An acidic surface interrupted by hydrophobic side chains poses an awkward problem: a binder has to cover the greasy parts without burying charges or polar groups that lack a partner. The target here was a glutaredoxin domain-containing protein, and the binder an antibody Fv. All structures and outcomes were computed, with nothing measured in a lab.

Target: MKAVVYSKDACPFCVKAINLLNEKNADIEIIKIGVDISKEDMVARIQEQAGVEVQTVPQIFLDEVYIGGFTDLDAYFDKEGALSIDLSDMTL

Starting antibody: VH: EVQLVQSGAEVKKPGASVKVSCKASGYTFTKYSIHWVRQAPGQGLEWIGGISLKYDATIYRRKFQGRVTMTADTSTSTVYMELSSLRSEDTAVYYCARFYYNYFDYWGQGTLVTVSS VL: DVQVTQSPSSLSASVGDRVTITCRSSQSFNYGYFGDRFSWYLHKPGKAPQLLIYEASTRASGVPDRFSGSGSGTDFTLTISSLQPEDFATYYCMQAGDESATFGQGTKVEIK

Predicted starting complex, target first:
């Protein structure tokens, strides 16, 4: 399972996402905002790939399928135990 | 069987605070979040906020920011909602509800809070 | 802020009638693996609300198949194909947002 994670430094939910993906033995590619890509280019890339406008990190793809932020990733792996509030917009 | 059992009715004066409890059973308490929704007389349902036990995080509707605090006690599987600086328009039935990702699947029986002079 | 407009605010119907309730959300929350983050609830006085439909069209466990949800994006519909005596209640839709949950104003279904 290949994961792509848009991330930045000092991002607690980015850390949680990467830890969860490691726990699931994913092959993780990390794309850092301000190092590998601009925020504007991340937004444009996700709009093109998934048809949604998102401004926050983390943003996660699994095997080229757009999943969303950390709470969406957690729901994907644990459909009964997911966090009920999507905090992806609040993760900076 | 999932159950959410709330504390009893409260009568308060304007300016006071109220703390309502919600005891959960029948599931892994720390795996879900608990939210609070109220209904004032003659009105619809209004979301107040929620607490995620899994991520130790809270979110409050902006209208209630600064007046509401949600806490949890994992040893008793209980969530608390405290609403301060009460006004007459805070008179409502307060529900706790288990929230799974994007919907409320189980609800408490409700707690009537009456705020009157 | 997410706004949800529900209509009608009330209706009168007879047992056996087909009932349709609509909601419109100011924003779409249809992304990621799970689709639309939209749900429907039944509420009777003195009782807790009860989940009927989640993710726009999925019936909750134990909900009769006369209840169906449809729509996507910003426009959603609850249909009761043949109204039963126990279905006289107030119905609420809800949009789960990124940082919020917003209920429609409610639709009171009354016996004619």
């Amino acid at each position: 399972m290949k994961a792509v994670v848009y991330s930045k430094d000092a991002c607690p939910f980015c850390v949680k996402a990467i830890n969860l993906l490691n726990e699931k033995n994913a092959d993780i590619e990390i794309i850092k905002i301000g190092v590998d890509i601009s925020k504007e280019d991340m937004v444009a890339r996700i709009q093109e790939q998934a048809g949604v406008e998102v401004q926050t990190v983390p943003q996660i793809f699994l095997d080229e399928v757009y999943i969303g932020g950390f709470t969406d990733l957690d729901a994907y792996f644990d459909k009964e135990g997911a966090l009920s509030i999507d905090l992806s917009d609040m993760t900076l | 069987e999932v159950q959410l059992v709330q504390s009893g009715a409260e009568v308060k004066k304007p300016g006071a605070s109220v703390k309502v409890s919600c005891k959960a059973s029948g599931y892994t308490f720390t795996k879900y979040s608990i939210h609070w929704v109220r209904q004032a007389p003659g009105q619809g349902l209004e979301w107040i906020g929620g607490i995620s036990l899994k991520y130790d995080a809270t979110i409050y509707r902006r209208k209630f920011q600064g007046r509401v605090t949600m806490t949890a006690d994992t040893s008793t599987s209980t969530v608390y909602m405290e609403l301060s600086s009460l006004r007459s328009e805070d008179t409502a039935v307060y529900y706790c509800a288990r929230f799974y990702y994007n919907y409320f699947d189980y609800w408490g029986q409700g707690t009537l809070v009456t705020v009157s002079s | 802020d997410v706004q949800v407009t529900q209509s009608p605010s009330s209706l009168s119907a007879s047992v056996g009638d087909r009932v349709t309730i609509t909601c419109r959300s100011s924003q779409s929350f249809n992304y990621g693996y799970f689709g639309d983050r939209f749900s429907w609830y039944l509420h009777k006085p003195g009782k807790a609300p009860q989940l009927l439909i989640y993710e726009a069209s999925t019936r909750a466990s134990g909900v009769p198949d006369r209840f169906s949800g449809s729509g996507s994006g910003t426009d959603f519909t609850l249909t009761i194909s043949s109204l039963q005596p126990e279905d006289f209640a107030t119905y609420y839709c809800m949009q789960a947002g990124d940082e919020s949950a917003t209920f429609g104003q409610g639709t009171k279904v009354e016996i004619k």

HC and LC mark the antibody's heavy and light chains, and residues without a chain label belong to the target. Numbering is sequential along each chain.

## Design 1

HC Tyr100His, in CDR-H3, left the ranking about level. The starting antibody had no reliably modelled pose and the histidine found no lasting partner, so the start remained the incumbent.

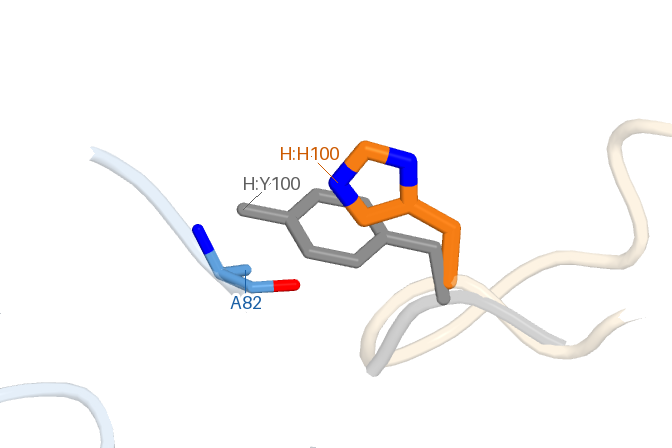
HC Tyr100His near Ala82, with the old binder overlaid on the new pose (old side chain gray, new orange, target blue). These views use one predicted model apiece and draw its polar contacts as dashes; the description keeps to bonds found in a majority of the models.

## Design 2

HC Tyr101Leu with LC Phe29Tyr/Asp98Gln/Glu99Ile was predicted to bind far better and became the incumbent. A defined pose emerged, with HC Leu101 against Leu83. LC Tyr29, in CDR-L1, touched Val52 and hydrogen-bonded to Gln55. In CDR-L3, LC Ile99 rested on Gln55, while LC Gln98 lay against Val54 and Asp86 and hydrogen-bonded to Tyr66 and the backbones of Gln55 and Asp86.

Removing two carboxylates plausibly eased the approach to an acidic target, although the four substitutions' contributions could not be separated here.

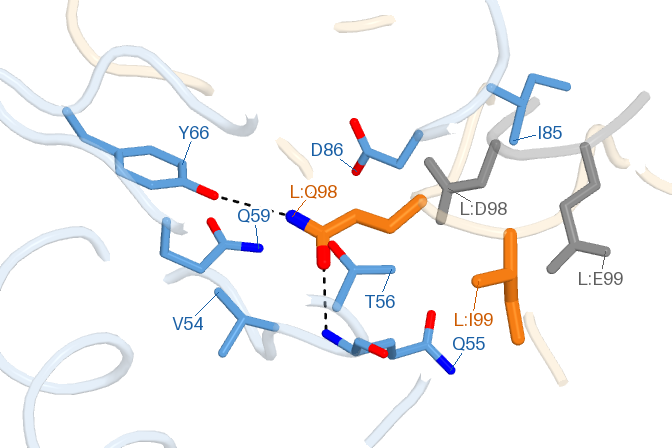
LC Asp98Gln/Glu99Ile among Val54, Gln55, Tyr66 and Asp86.

## Design 3

HC Tyr32Asn/Ser33Lys/Tyr100Asn/Asn102His ranked lower. HC Tyr32 and HC Tyr100 had hydrogen-bonded to the backbones of Glu80 and Lys79, respectively, and neither shorter asparagine kept a stable contact. HC Lys33 only grazed Thr71, and HC His102 found no partner. Lost aromatic reach is one possible explanation.

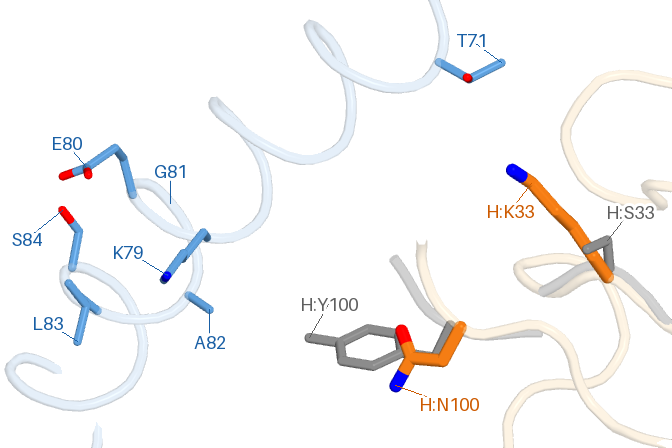
HC Ser33Lys/Tyr100Asn with Thr71 and the Lys79 to Ser84 stretch.

## Design 4

HC Lys31Arg, in CDR-H1, made little predicted difference and was not kept. Lysine had formed a salt bridge with Glu80 and a backbone hydrogen bond with Ala82, whereas arginine bridged both Asp78 and Glu80. The extra ion pair may only have repaid the cost of shedding water.

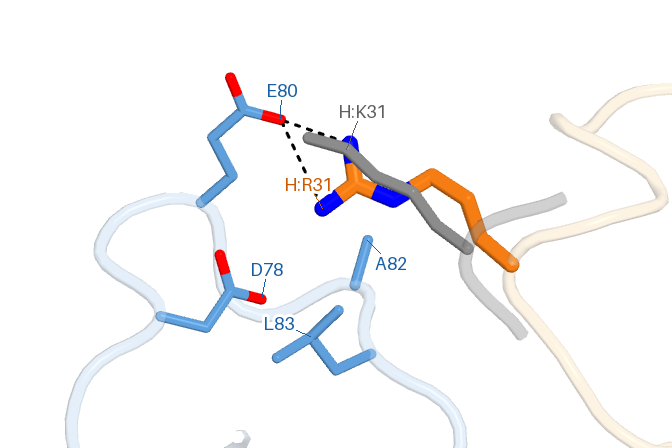
HC Lys31Arg beside Asp78, Glu80 and Ala82.

## Design 5

With HC Phe99Leu, the modelled interaction got stronger, giving a new incumbent. This CDR-H3 phenylalanine had touched Ser84 and Ile85, and leucine kept only Ile85. Hydrogen bonds to Lys79 and Asp86 also disappeared elsewhere, so the contacts do not explain the gain. Perhaps the smaller side chain let the loops settle more comfortably.

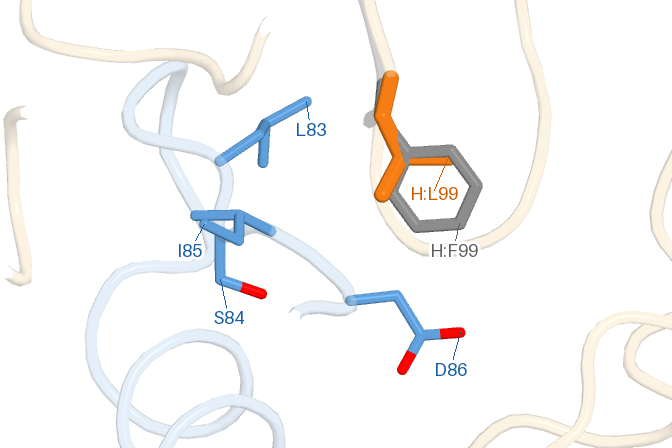
HC Phe99Leu beside Leu83, Ser84, Ile85 and Asp86.

## Design 6

HC Tyr100Asp with LC Tyr33Phe/Gln98Ser/Ile99Glu ranked far lower, and the pose became uncertain. The new carboxylates replaced side chains that had rested on Leu83 and Gln55, while serine lacked the reach of LC Gln98. Repulsion from the acidic target probably contributed, but no single substitution can be blamed.

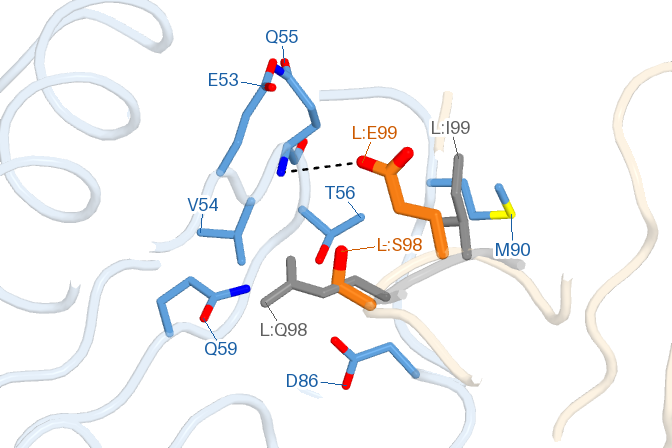
LC Gln98Ser/Ile99Glu with Glu53, Gln55, Gln59 and Asp86.

## Design 7

LC Tyr33His, in CDR-L1, was predicted to bind worse. Histidine retained both the backbone hydrogen bond with Tyr66 and the packing against Ile67 and Tyr76, leaving no obvious cause. A smaller, more polar ring may cover that hydrophobic patch less well.

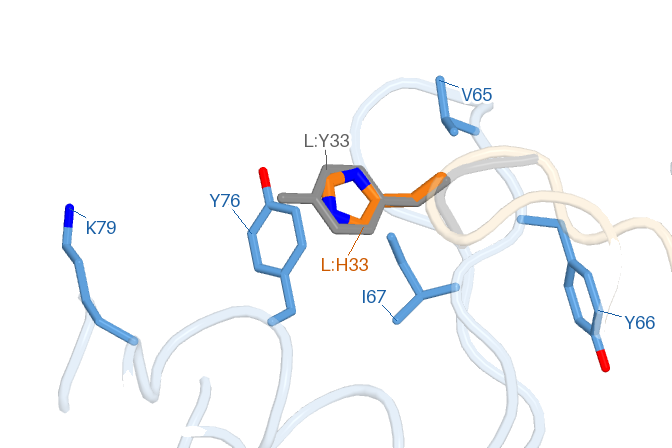
LC Tyr33His beside Tyr66, Ile67 and Tyr76.

## Design 8

LC Arg37Lys made the modelled interaction much weaker. The salt bridge from this CDR-L1 position to Asp72 survived, but LC Tyr31 lost Val52, while the heavy chain gained contacts with Gly81 and Leu83. Arginine's broad guanidinium group may hold a geometry that lysine cannot reproduce with the same charge.

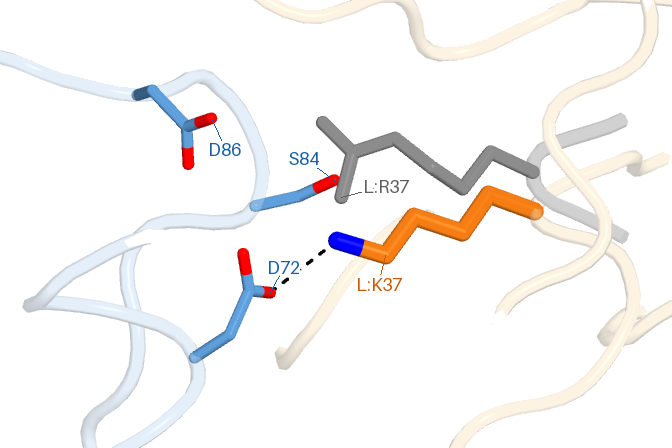
LC Arg37Lys with Asp72, Ser84 and Asp86.

## Design 9

LC Asn30Gly ranked far lower. The asparagine had merely brushed Ala50 and Val52, and glycine made no lasting contact. Its neighbour LC Tyr31, however, left Val52, Tyr66 and Gly68 for Ala50. This suggests that the asparagine supported the shape of CDR-L1, which a flexible glycine loosened.

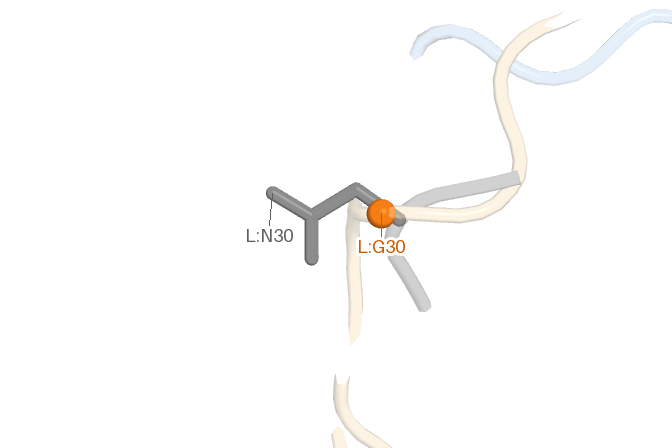
LC Asn30Gly, with no target residue near enough to draw.

## Design 10

Predicted binding was far worse for HC Lys31Arg/Leu99Phe/Leu101Phe with LC Gln98Glu. HC Phe101 reached Asp72 and Ala75, but HC Phe99 lost the leucine's contact with Ile85. LC Glu98 kept much of the polar network, though not the bond to Tyr66, and LC Tyr29 let go of Val52 and Gln55. Both reversing the earlier leucine gain and adding a charge could have hurt.

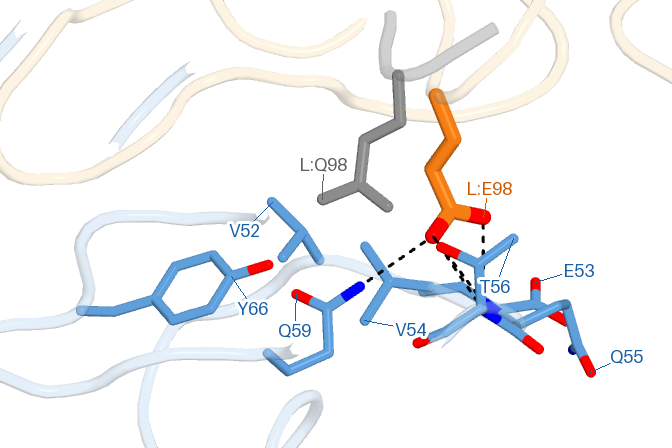
LC Gln98Glu among Val54, Gln55, Thr56, Gln59 and Tyr66.

## Design 11

On its own, LC Gln98Ser left the modelled interaction far weaker. Glutamine had lain against Val54 and hydrogen-bonded to Thr56, Gln59, Tyr66 and the Gln55 backbone. Serine made only a backbone hydrogen bond with Asp86, and LC Tyr29 and LC Ile99 lost packing too. Polarity without sufficient length was apparently not enough.

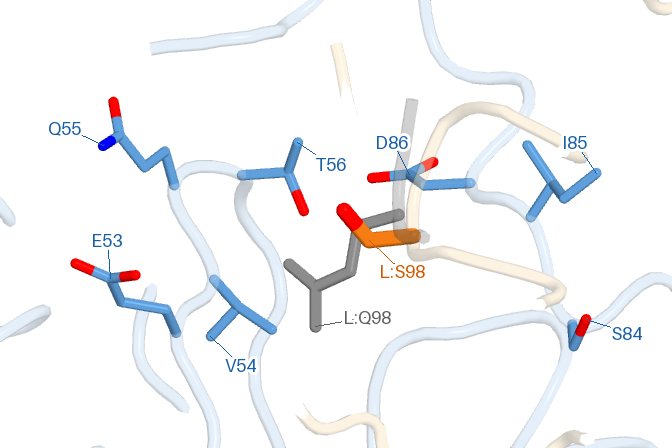
LC Gln98Ser with Val54, Gln55, Thr56 and Asp86.

## Design 12

HC Lys31Arg/Ser33Ala with LC Tyr29Gln/Gln98Glu ranked far below the incumbent. HC Arg31 paired with Asp78 and HC Ala33 met Ser84, but LC Gln29 lost the tyrosine's hold on Val52 and Gln55, and nearby CDR-L1 residues lost Tyr66. LC Glu98 also placed a negative charge near Asp86. The light-chain losses probably outweighed the heavy-chain additions.

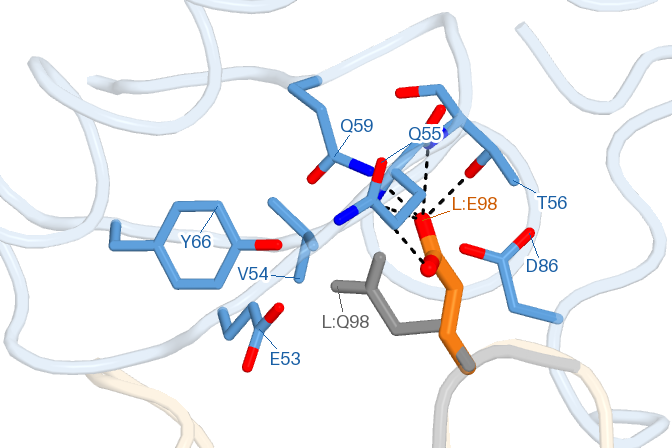
LC Gln98Glu with Gln55, Thr56, Gln59, Tyr66 and Asp86.

## Design 13

HC Tyr100Trp was predicted to bind about as well as the incumbent, which stayed. Tyrosine had packed against Leu83, whereas tryptophan only skimmed Ala82 and Leu83. Close packing at this position seemed to matter little.

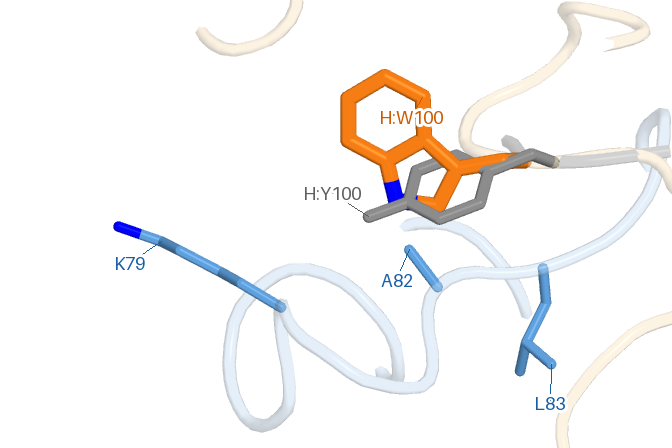
HC Tyr100Trp near Lys79, Ala82 and Leu83.

## Design 14

HC Lys31Arg, now alongside HC Leu99, again ranked about the same and was dropped. Lysine had only grazed Gly81 and Ala82, while arginine formed salt bridges with Asp78 and Glu80 and touched Ala82. Ion pairs with a possibly mobile loop appeared to add little.

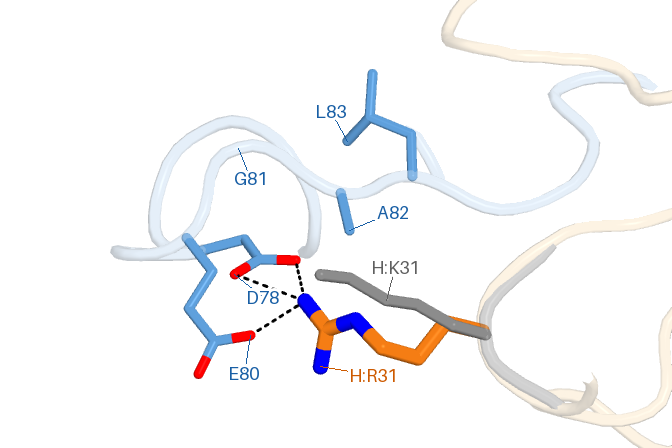
HC Lys31Arg with Asp78, Glu80, Gly81 and Ala82.

## Design 15

LC Tyr33Ile weakened the modelled interaction. Isoleucine kept Tyr76 and reached Lys79, but lost Ile67 and the backbone bond with Tyr66. Taken with the histidine result, this suggests that neither a small ring nor hydrophobicity alone could stand in for tyrosine.

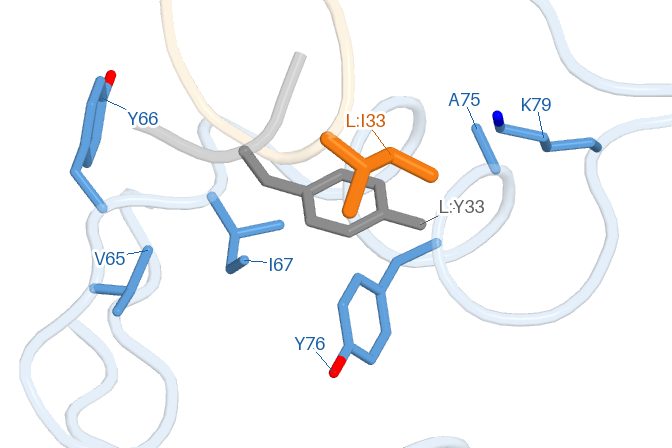
LC Tyr33Ile beside Tyr66, Ile67, Tyr76 and Lys79.

## What the predictions favor

Design 5 was the best overall and was predicted to bind far better than the start. It carried HC Phe99Leu/Tyr101Leu and LC Phe29Tyr/Asp98Gln/Glu99Ile.

Final antibody: VH: EVQLVQSGAEVKKPGASVKVSCKASGYTFTKYSIHWVRQAPGQGLEWIGGISLKYDATIYRRKFQGRVTMTADTSTSTVYMELSSLRSEDTAVYYCARLYLNYFDYWGQGTLVTVSS VL: DVQVTQSPSSLSASVGDRVTITCRSSQSYNYGYFGDRFSWYLHKPGKAPQLLIYEASTRASGVPDRFSGSGSGTDFTLTISSLQPEDFATYYCMQAGQISATFGQGTKVEIK

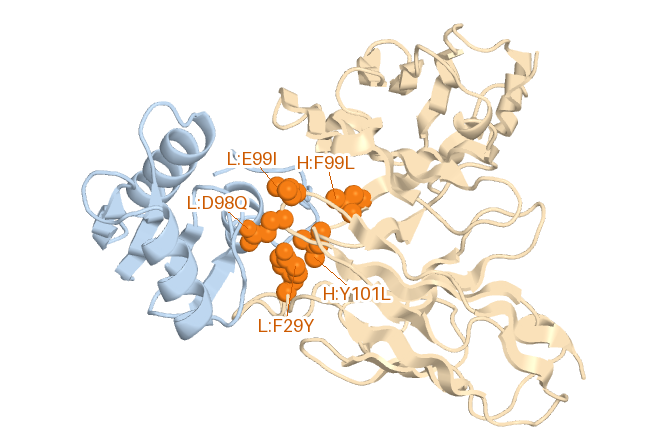
The final complex, with the target pale blue, the binder pale orange and the substituted side chains as orange spheres.

The predictions favor an interface anchored by the light chain. LC 98 needs a long, neutral side chain that both donates and accepts hydrogen bonds, as glutamine did around Thr56, Gln59 and Tyr66. In CDR-L1, they favor LC Tyr33 against Ile67 and Tyr76, LC Arg37 opposite Asp72, and LC Asn30, probably to position LC Tyr31. LC Tyr29 and LC Ile99 added packing around Val52 and Gln55, though neither was tested alone.

On the heavy chain, leucine is preferred to phenylalanine at HC 99, beside Ile85. HC Lys54 paired with Asp74 and Asp78, and HC Tyr55 covered Phe13 and Phe70, but these were never varied. Arginine at HC 31 and tryptophan at HC 100 brought no predicted benefit.

The changes to avoid are shortening LC 98, putting glycine at LC 30, swapping LC Arg37 for lysine, placing histidine or isoleucine at LC 33 and, judging from combined substitutions only, adding acidic residues to CDR-L3.